Fitting a nanobody to an iron-sulfur cluster assembly protein

A tryptophan sits on a strand of this bacterial iron-sulfur cluster assembly protein, in a site that also takes in a helix and a short loop. Here we follow a nanobody against that site through a series of edits.

Target sequence: MFDPNKPIVTLTDKAALHVQSLMNKAESDVIGLRVGIKTTGCSGMQYDVQFATEQKPFEDKVEEKGVTLFIDPTAVMFLIGSEMDWQEDKFAARFVFNNPNEIARCGCGESFSVAS

Starting nanobody: QVQLQESGGGLVQAGGSLRLSCTTSGFISSGSVMSWFRQAPGEEREFVGAIILGGGFTDYADSVKGRFTISRDNAKNTFYLQMNSLKTEDTAVYYCARLEYISLSSGYLVWGQGTQVTVSS

Predicted starting complex, target first:
Amino acid sequence: MFDPNKPIVTLTDKAALHVQSLMNKAESDVIGLRVGIKTTGCSGMQYDVQFATEQKPFEDKVEEKGVTLFIDPTAVMFLIGSEMDWQEDKFAARFVFNNPNEIARCGCGESFSVAS
Amino acid sequence: QVQLQESGGGLVQAGGSLRLSCTTSGFISSGSVMSWFRQAPGEEREFVGAIILGGGFTDYADSVKGRFTISRDNAKNTFYLQMNSLKTEDTAVYYCARLEYISLSSGYLVWGQGTQVTVSS
């Protein structure tokens, strides 16, 4: 559901810390991270994160907790309302997106599908 | 290869304070994340807090906010966990960890050996 007063994607404090960590390691022309979607064989889609040096046409910009994300327009429908978090266990660490519209998730946890 | 060594654990009474140290080997670049975790008997390791080198950003688990502080001595490659107002539920093995990124969205933690903290009533 659309809410014009709410960012398209929110971040936990832990996610914001890890975005800032990547920004501190990045080249000086990097201004944020780009979040998109790419296809995969598991449930059809996977989140994609890249450095951004500019805002591309039709990207949504999220400025929260001191970090900047650019949301690829093809991904907005799949990311709207999601909370970006950083999950860690003894063996692995990664960004996750907790999407309330998600109807399926691959057993690996990186693939998803959504309801419209 | 980064190696981590914790020290400073021990027995302390509830309400007391303790400072843990984590000494690292090798080069540590700006933006690196150092963190503390703990594991009570029969439980999974849980996040305590993290600090970004060179950026000053920290994050803490809700259960320790206001009581625990992470800091760094850049000259000695040493990270500290200052624990104040200790409670019996803080009893655990405390681990220092360093995040190593594999990609912009994933990585793994390099762990120290752990140091026991026991808080008595």
């Amino acid at each position: 559901m659309f809410d014009p007063n709410k960012p398209i994607v929110t971040l936990t404090d832990k996610a914001a810390l890890h975005v800032q960590s990547l920004m501190n390691k990045a080249e000086s022309d990097v201004i944020g991270l780009r979040v998109g979607i790419k296809t995969t064989g598991c449930s059809g889609m996977q989140y994609d994160v890249q450095f951004a040096t500019e805002q591309k046409p039709f990207e949504d910009k999220v400025e929260e907790k001191g970090v900047t994300l650019f949301i690829d327009p093809t991904a907005v429908m799949f990311l709207i309302g999601s909370e970006m978090d950083w999950q860690e266990d003894k063996f692995a660490a990664r960004f996750v997106f907790n999407n309330p519209n998600e109807i399926a998730r691959c057993g690996c946890g990186e693939s998803f599908s959504v309801a419209s | 290869q980064v190696q981590l060594q914790e020290s400073g654990g021990g027995l302390v009474q509830a309400g007391g304070s303790l400072r843990l140290s984590c000494t690292t080997s090798g080069f540590i670049s700006s933006g690196s994340v150092m963190s503390w975790f703990r594991q009570a008997p029969g439980e999974e390791r849980e996040f305590v807090g993290a600090i970004i080198l060179g950026g000053g950003f920290t994050d803490y688990a809700d259960s320790v906010k206001g009581r625990f502080t992470i800091s760094r001595d850049n000259a000695k490659n040493t990270f500290y966990l200052q624990m104040n107002s200790l409670k019996t539920e803080d009893t655990a093995v405390y681990y220092c960890a360093r995040l190593e990124y594999i990609s912009l969205s994933s990585g793994y933690l390099v762990w120290g050996q752990g140091t026991q903290v026991t808080v008595s009533s």

The structures and every effect on binding described here come from computation, not experiment. Residues are numbered sequentially along each chain, not by an antibody scheme.

The tryptophan is the target's W86, and the nanobody's L99 and Y101 rest against it. CDR1 and CDR2 face the target's helix, CDR3 runs along its strands, and several framework residues meet its charged side chains. Each step edits the incumbent, the best nanobody so far.

Q: V33 in CDR1 touches target L17 and H18. Y101 in CDR3 hydrogen-bonds to target S21 and the H18 backbone, and lies against L22, K25 and W86. What do V33S and Y101F do?

A: Predicted affinity decreases sharply, and no reliable pose emerges. Lost nonpolar contact or the missing tyrosine hydroxyl could be responsible, but this step cannot separate them.

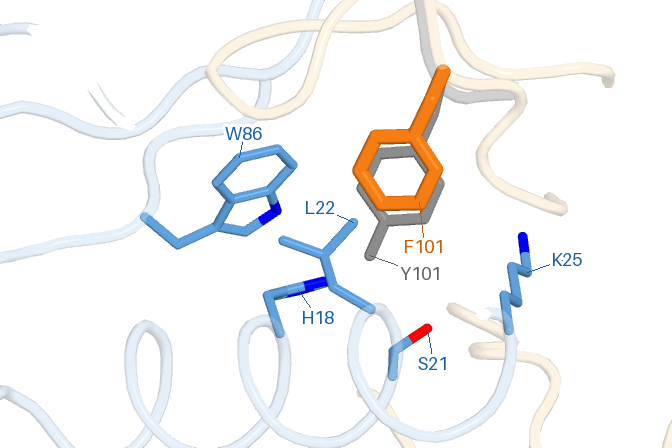
Y101F, with the old side chain gray, the new one orange, and target H18, S21, L22, K25 and W86 blue. Dashes in these pictures mark polar contacts in a single prediction; the description keeps to bonds found in a majority of the models.

Q: D59 in CDR2 sits against the similarly charged target D13, while G107 in CDR3 shares a backbone hydrogen bond with target A93. How do D59S and G107T fare?

A: The variant ranks far lower, and its placement is uncertain. Removing a repulsive charge should be harmless, so suspicion falls on threonine crowding the paired backbones.

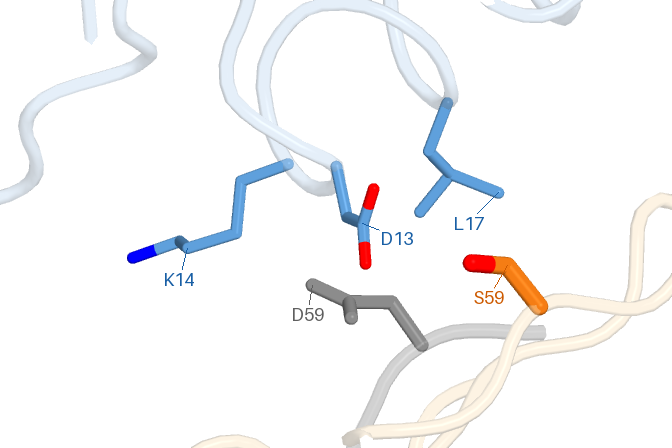
D59S beside target D13, K14 and L17.

Q: The backbone of G31 in CDR1 hydrogen-bonds to target S21, and G107 pairs with target A93. What about G31L with G107Y?

A: This is a much poorer predicted binder, with no dependable contacts to read. Both edits add bulk where the backbone approaches the target, so either might obstruct it.

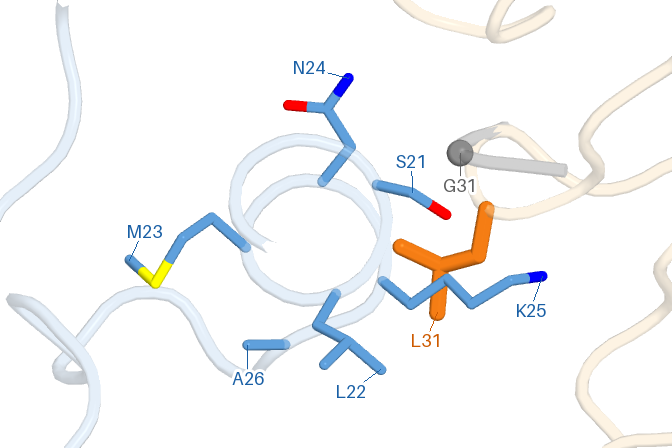
G31L laid onto the earlier design's pose, near target S21 through A26.

Q: What happens with D59Q alone, at the CDR2 aspartate facing target D13?

A: It is predicted to bind more tightly and becomes the incumbent. Q59 still touches target D13 and also reaches K14. Glutamine probably relieves the repulsion between acids while remaining polar enough for this charged patch.

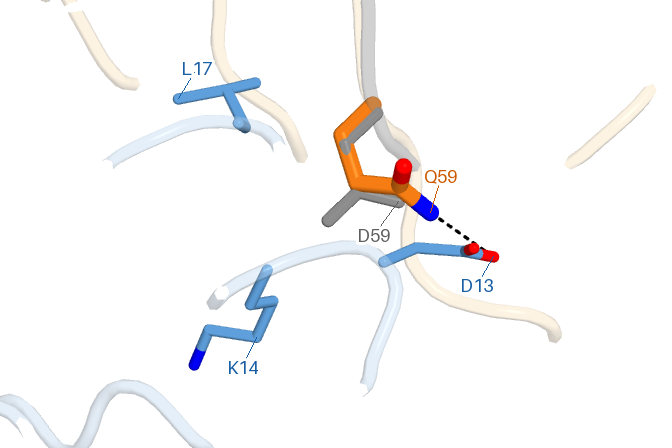
D59Q beside target D13, K14 and L17.

Q: F57 in CDR2 leans on target Q20, and Y101 hydrogen-bonds to the target's helix. What follows from F57Y and Y101F?

A: The design ranks far lower. Y57 shifts to target L17, and the binder's F37 loses target E88. F101 still meets target L22, K25 and W86 but makes no hydrogen bonds. That loss is a plausible cause, though F57Y may contribute.

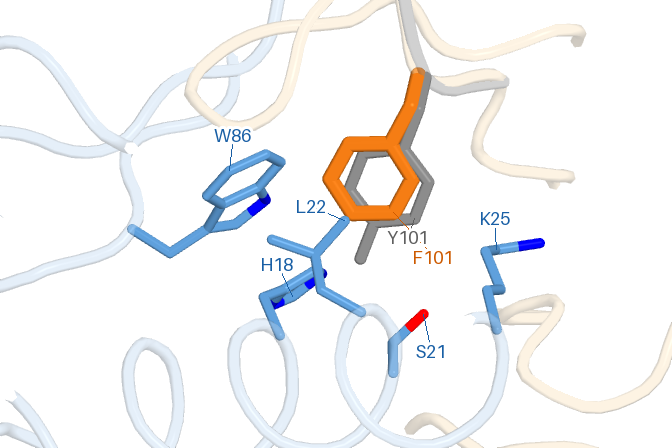
Y101F among target H18, S21, L22, K25 and W86.

Q: S30 in CDR1 grazes target N24 and K25, and Y108 in CDR3 brushes target F91 and A93. How do S30D and Y108W compare?

A: Predicted affinity decreases. D30 keeps only a faint contact with target K25, and W108 with target F91. Elsewhere, binder V33 gains contact with target H18, Y101 hydrogen-bonds to that histidine, and binder L109 pairs backbones with target F91. These gains do not explain the decline.

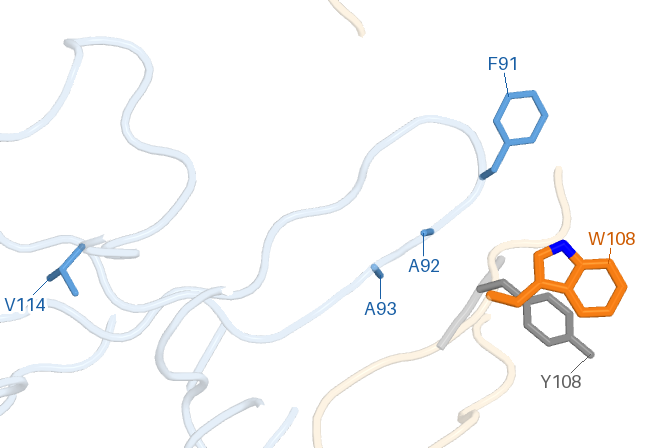
Y108W near target F91, A92 and A93.

Q: G31 bonds through its backbone to target S21, and S106 in CDR3 rests on target R94. What do G31Q and S106K bring?

A: The nanobody is predicted to bind much more weakly, and its pose is unresolved. Lysine might be repelled by the target's arginine, or glutamine might not fit in glycine's space.

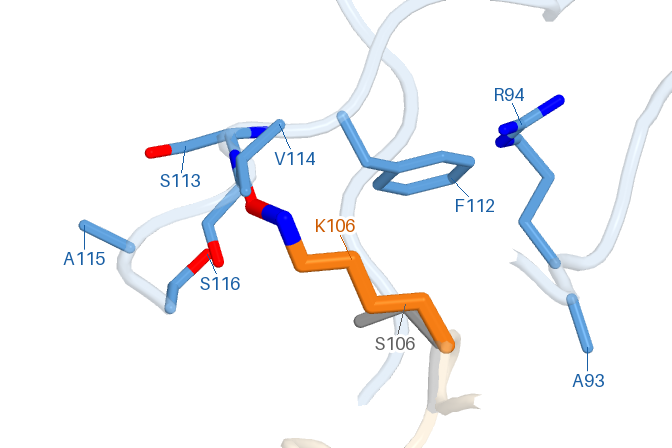
S106K near target A93 and R94.

Q: In CDR3, I102 has no lasting target contact, while G107 pairs with target A93. What is the effect of I102E and G107S?

A: The pair ranks far lower and yields no trustworthy complex. Even serine may be too large at position 107, although the new charge at 102 clouds that reading.

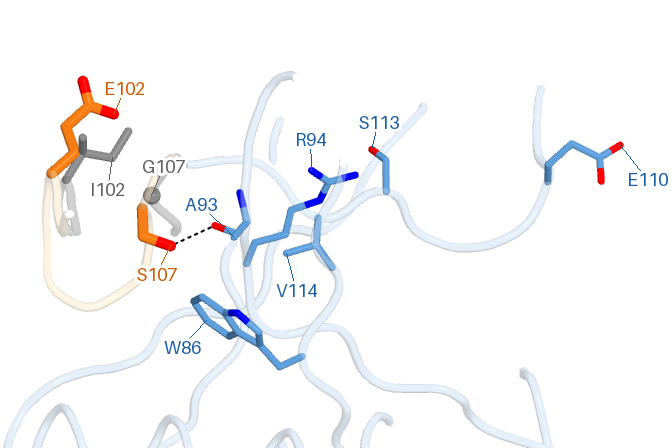
G107S and I102E, with target W86, A93 and R94.

Q: A50 in CDR2 only just reaches target L17. What if A50L accompanies I102E, at the CDR3 position without a steady partner?

A: Predicted affinity decreases steeply, with no clear binding geometry. Leucine could overfill the space beside the helix, or glutamate could disturb CDR3.

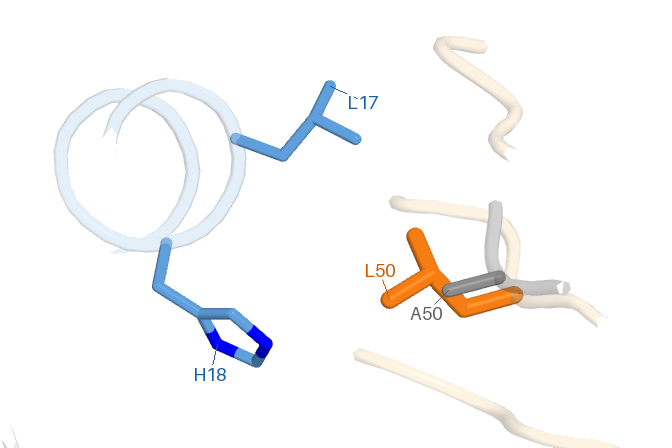
A50L beside target L17 and H18.

Q: I28 in CDR1 makes no consistent target contact, and I52 in CDR2 lies against target L17, Q20 and S21. How do I28L and I52L fare?

A: They give a better predicted binder, and both are carried forward. L52 keeps the same partners, and the binder's S30 gains a backbone hydrogen bond to target N24. Moving a side-chain branch may help the loops settle against the helix, but neither edit can claim the credit alone.

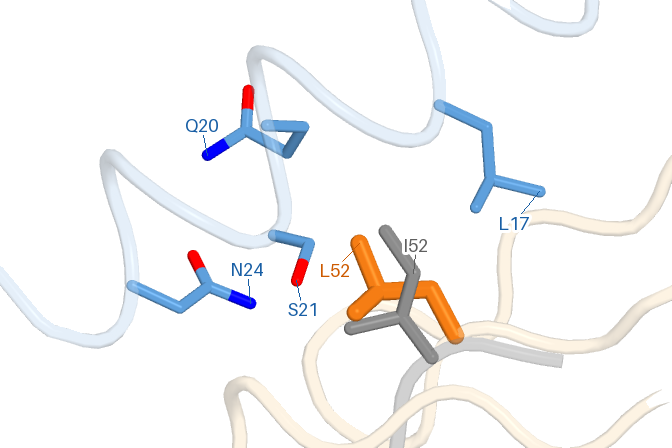
I52L among target L17, Q20, S21 and N24.

Q: What does G107S do by itself, at the CDR3 glycine paired with target A93?

A: It is predicted to bind far more weakly, and cannot be placed with confidence. A small side chain is enough to do the damage. The position probably needs glycine's size or backbone freedom, which also fits the threonine and tyrosine variants.

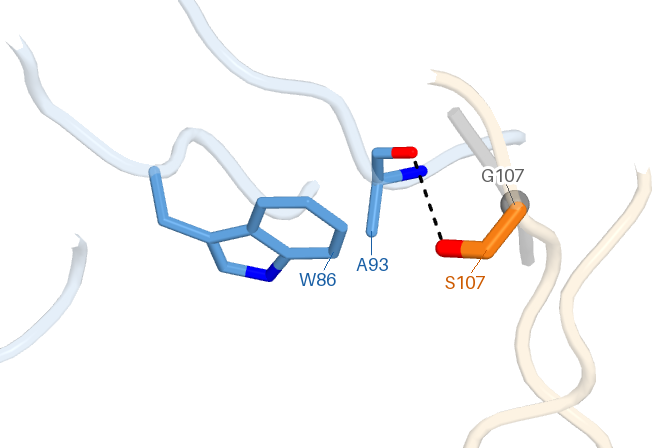
G107S near target W86 and A93.

Q: The ring of F57 in CDR2 touches target Q20. What comes of F57S?

A: The ranking is essentially unchanged, and the incumbent stays. S57 merely skims target L17, suggesting that the ring's contact contributes little.

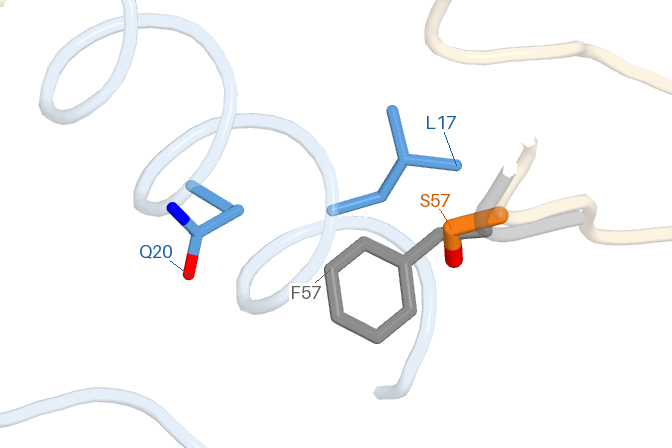
F57S beside target L17 and Q20.

Q: L109 in CDR3 rests against target E88, and F57 against target Q20. What happens when F57S is combined with L109H?

A: Predicted affinity increases, and both edits enter the incumbent. H109 keeps the contact with target E88 and adds a hydrogen bond, while the binder's F47 also reaches that glutamate. S57 again skims target L17. Since F57S alone is neutral, histidine is the likely source of the gain, offering the carboxylate a donor that leucine lacks.

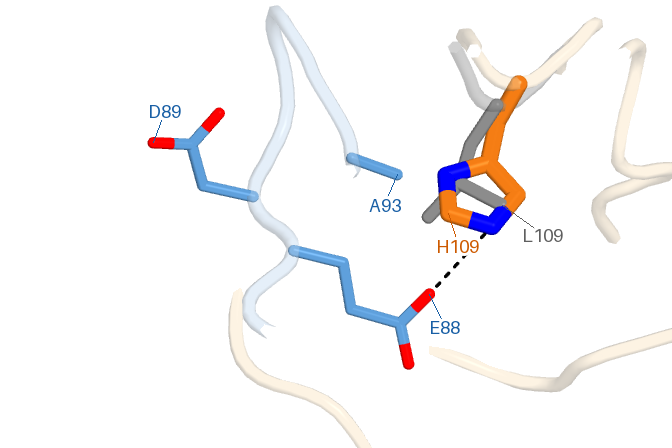
L109H near target E88, D89 and A93.

Q: L52 in CDR2 covers target L17, Q20 and S21. How does L52H compare?

A: It ranks far lower. H52 hydrogen-bonds to target S21 and the L17 backbone and touches L17 and H18, while binder Y101 gains a bond to target H18. However, binder V33 loses target L17, and Q59 loses target D13. The new bonds may not repay the cost of burying a polar ring and disturbing its neighbors.

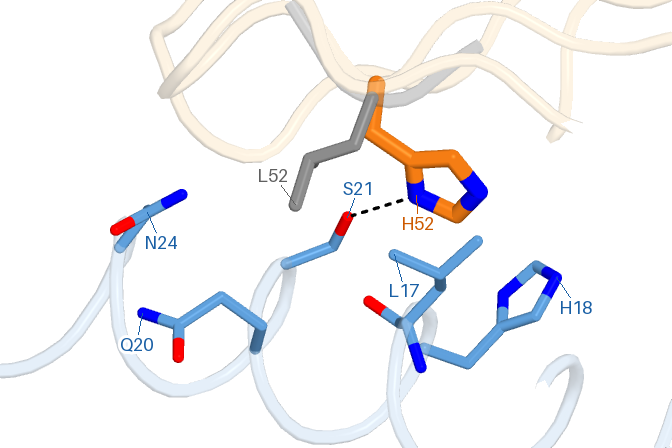
L52H among target L17, H18, Q20, S21 and N24.

Q: G31 hydrogen-bonds to target S21, and Q59 touches target D13 and K14. What do G31I and Q59D do?

A: The result is a much poorer predicted binder without a settled pose. Aspartate presumably restores the earlier repulsion, and isoleucine may crowd CDR1 against the helix.

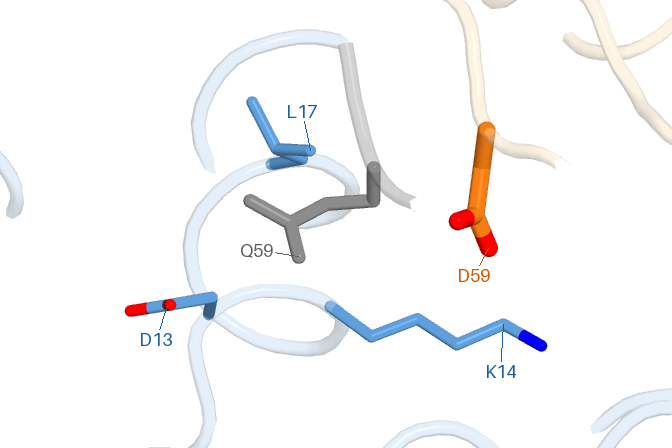
Q59D beside target D13, K14 and L17.

Q: With Q59 against target D13 and K14, and H109 bonded to target E88, what about Q59D and H109P?

A: Predicted affinity decreases greatly, leaving the contacts uncertain. Besides the returning negative charge, proline cannot donate histidine's hydrogen bond and may distort CDR3. Their shares in the loss are unknown.

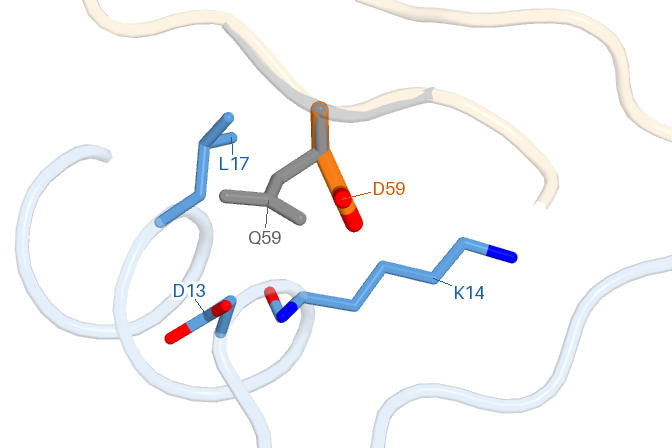
Q59D laid onto the earlier design's pose, with target D13, K14 and L17.

Q: V33 in CDR1 sits against target L17. What does V33S do alone?

A: The variant is predicted to bind much more weakly, and no convincing pose is found. Serine is smaller and polar, so it probably fails to cover the target's leucine. This edit could be enough to explain the first step as well.

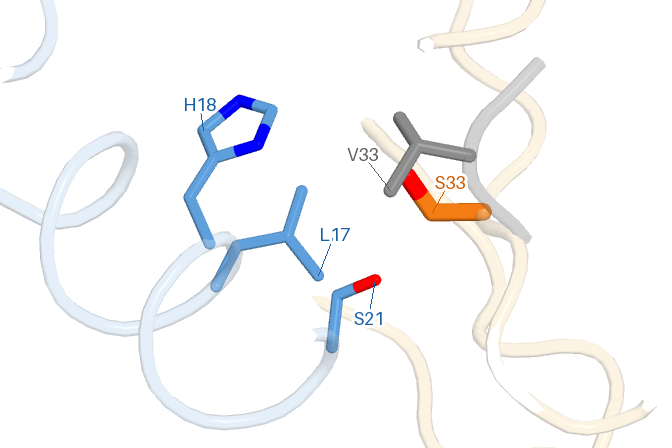
V33S near target L17, H18 and S21.

The best design overall carries I28L, I52L, F57S, D59Q and L109H. It ranks far higher than the start, and its interface is predicted with confidence.

Final nanobody: QVQLQESGGGLVQAGGSLRLSCTTSGFLSSGSVMSWFRQAPGEEREFVGAILLGGGSTQYADSVKGRFTISRDNAKNTFYLQMNSLKTEDTAVYYCARLEYISLSSGYHVWGQGTQVTVSS

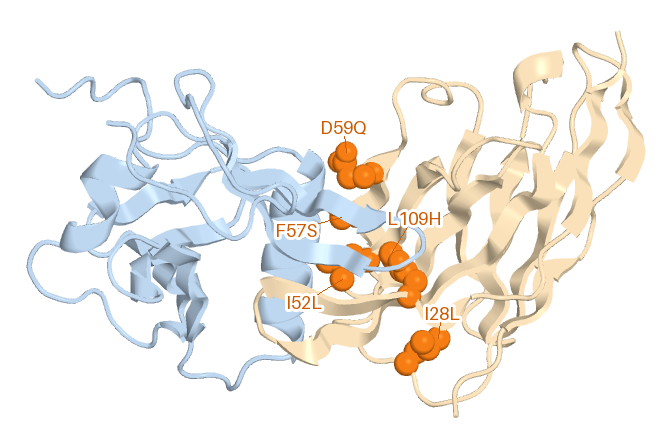
The whole final complex, with the target pale blue, the binder pale orange and side chains that differ from the start as orange spheres.

Along the target's helix, the predictions favor moderately sized nonpolar side chains over L17: valine at binder position 33 and leucine at 52. A polar replacement at either is costly, even when it adds hydrogen bonds, as at 52. Beside target D13, they favor neutral glutamine over aspartate at binder position 59. Position 57 can do without its ring.

Along the strands, the modelled interface uses backbone pairing from binder S105 and G107 to target F95 and A93, with binder L104 against target V49, Q50 and F51. Glycine is favored at 107, and a hydrogen-bond donor, histidine, at 109 opposite target E88. Framework F37 and F47 also meet that glutamate, and W111 holds target K90. Binder Y101, which bridges target W86 and the helix, and binder G31 look worth keeping, although neither is edited alone.

For this target, then, the predictions favor keeping the helix's nonpolar patch covered and giving the target's acids polar partners, while avoiding like charge beside D13 and added bulk where the backbones meet.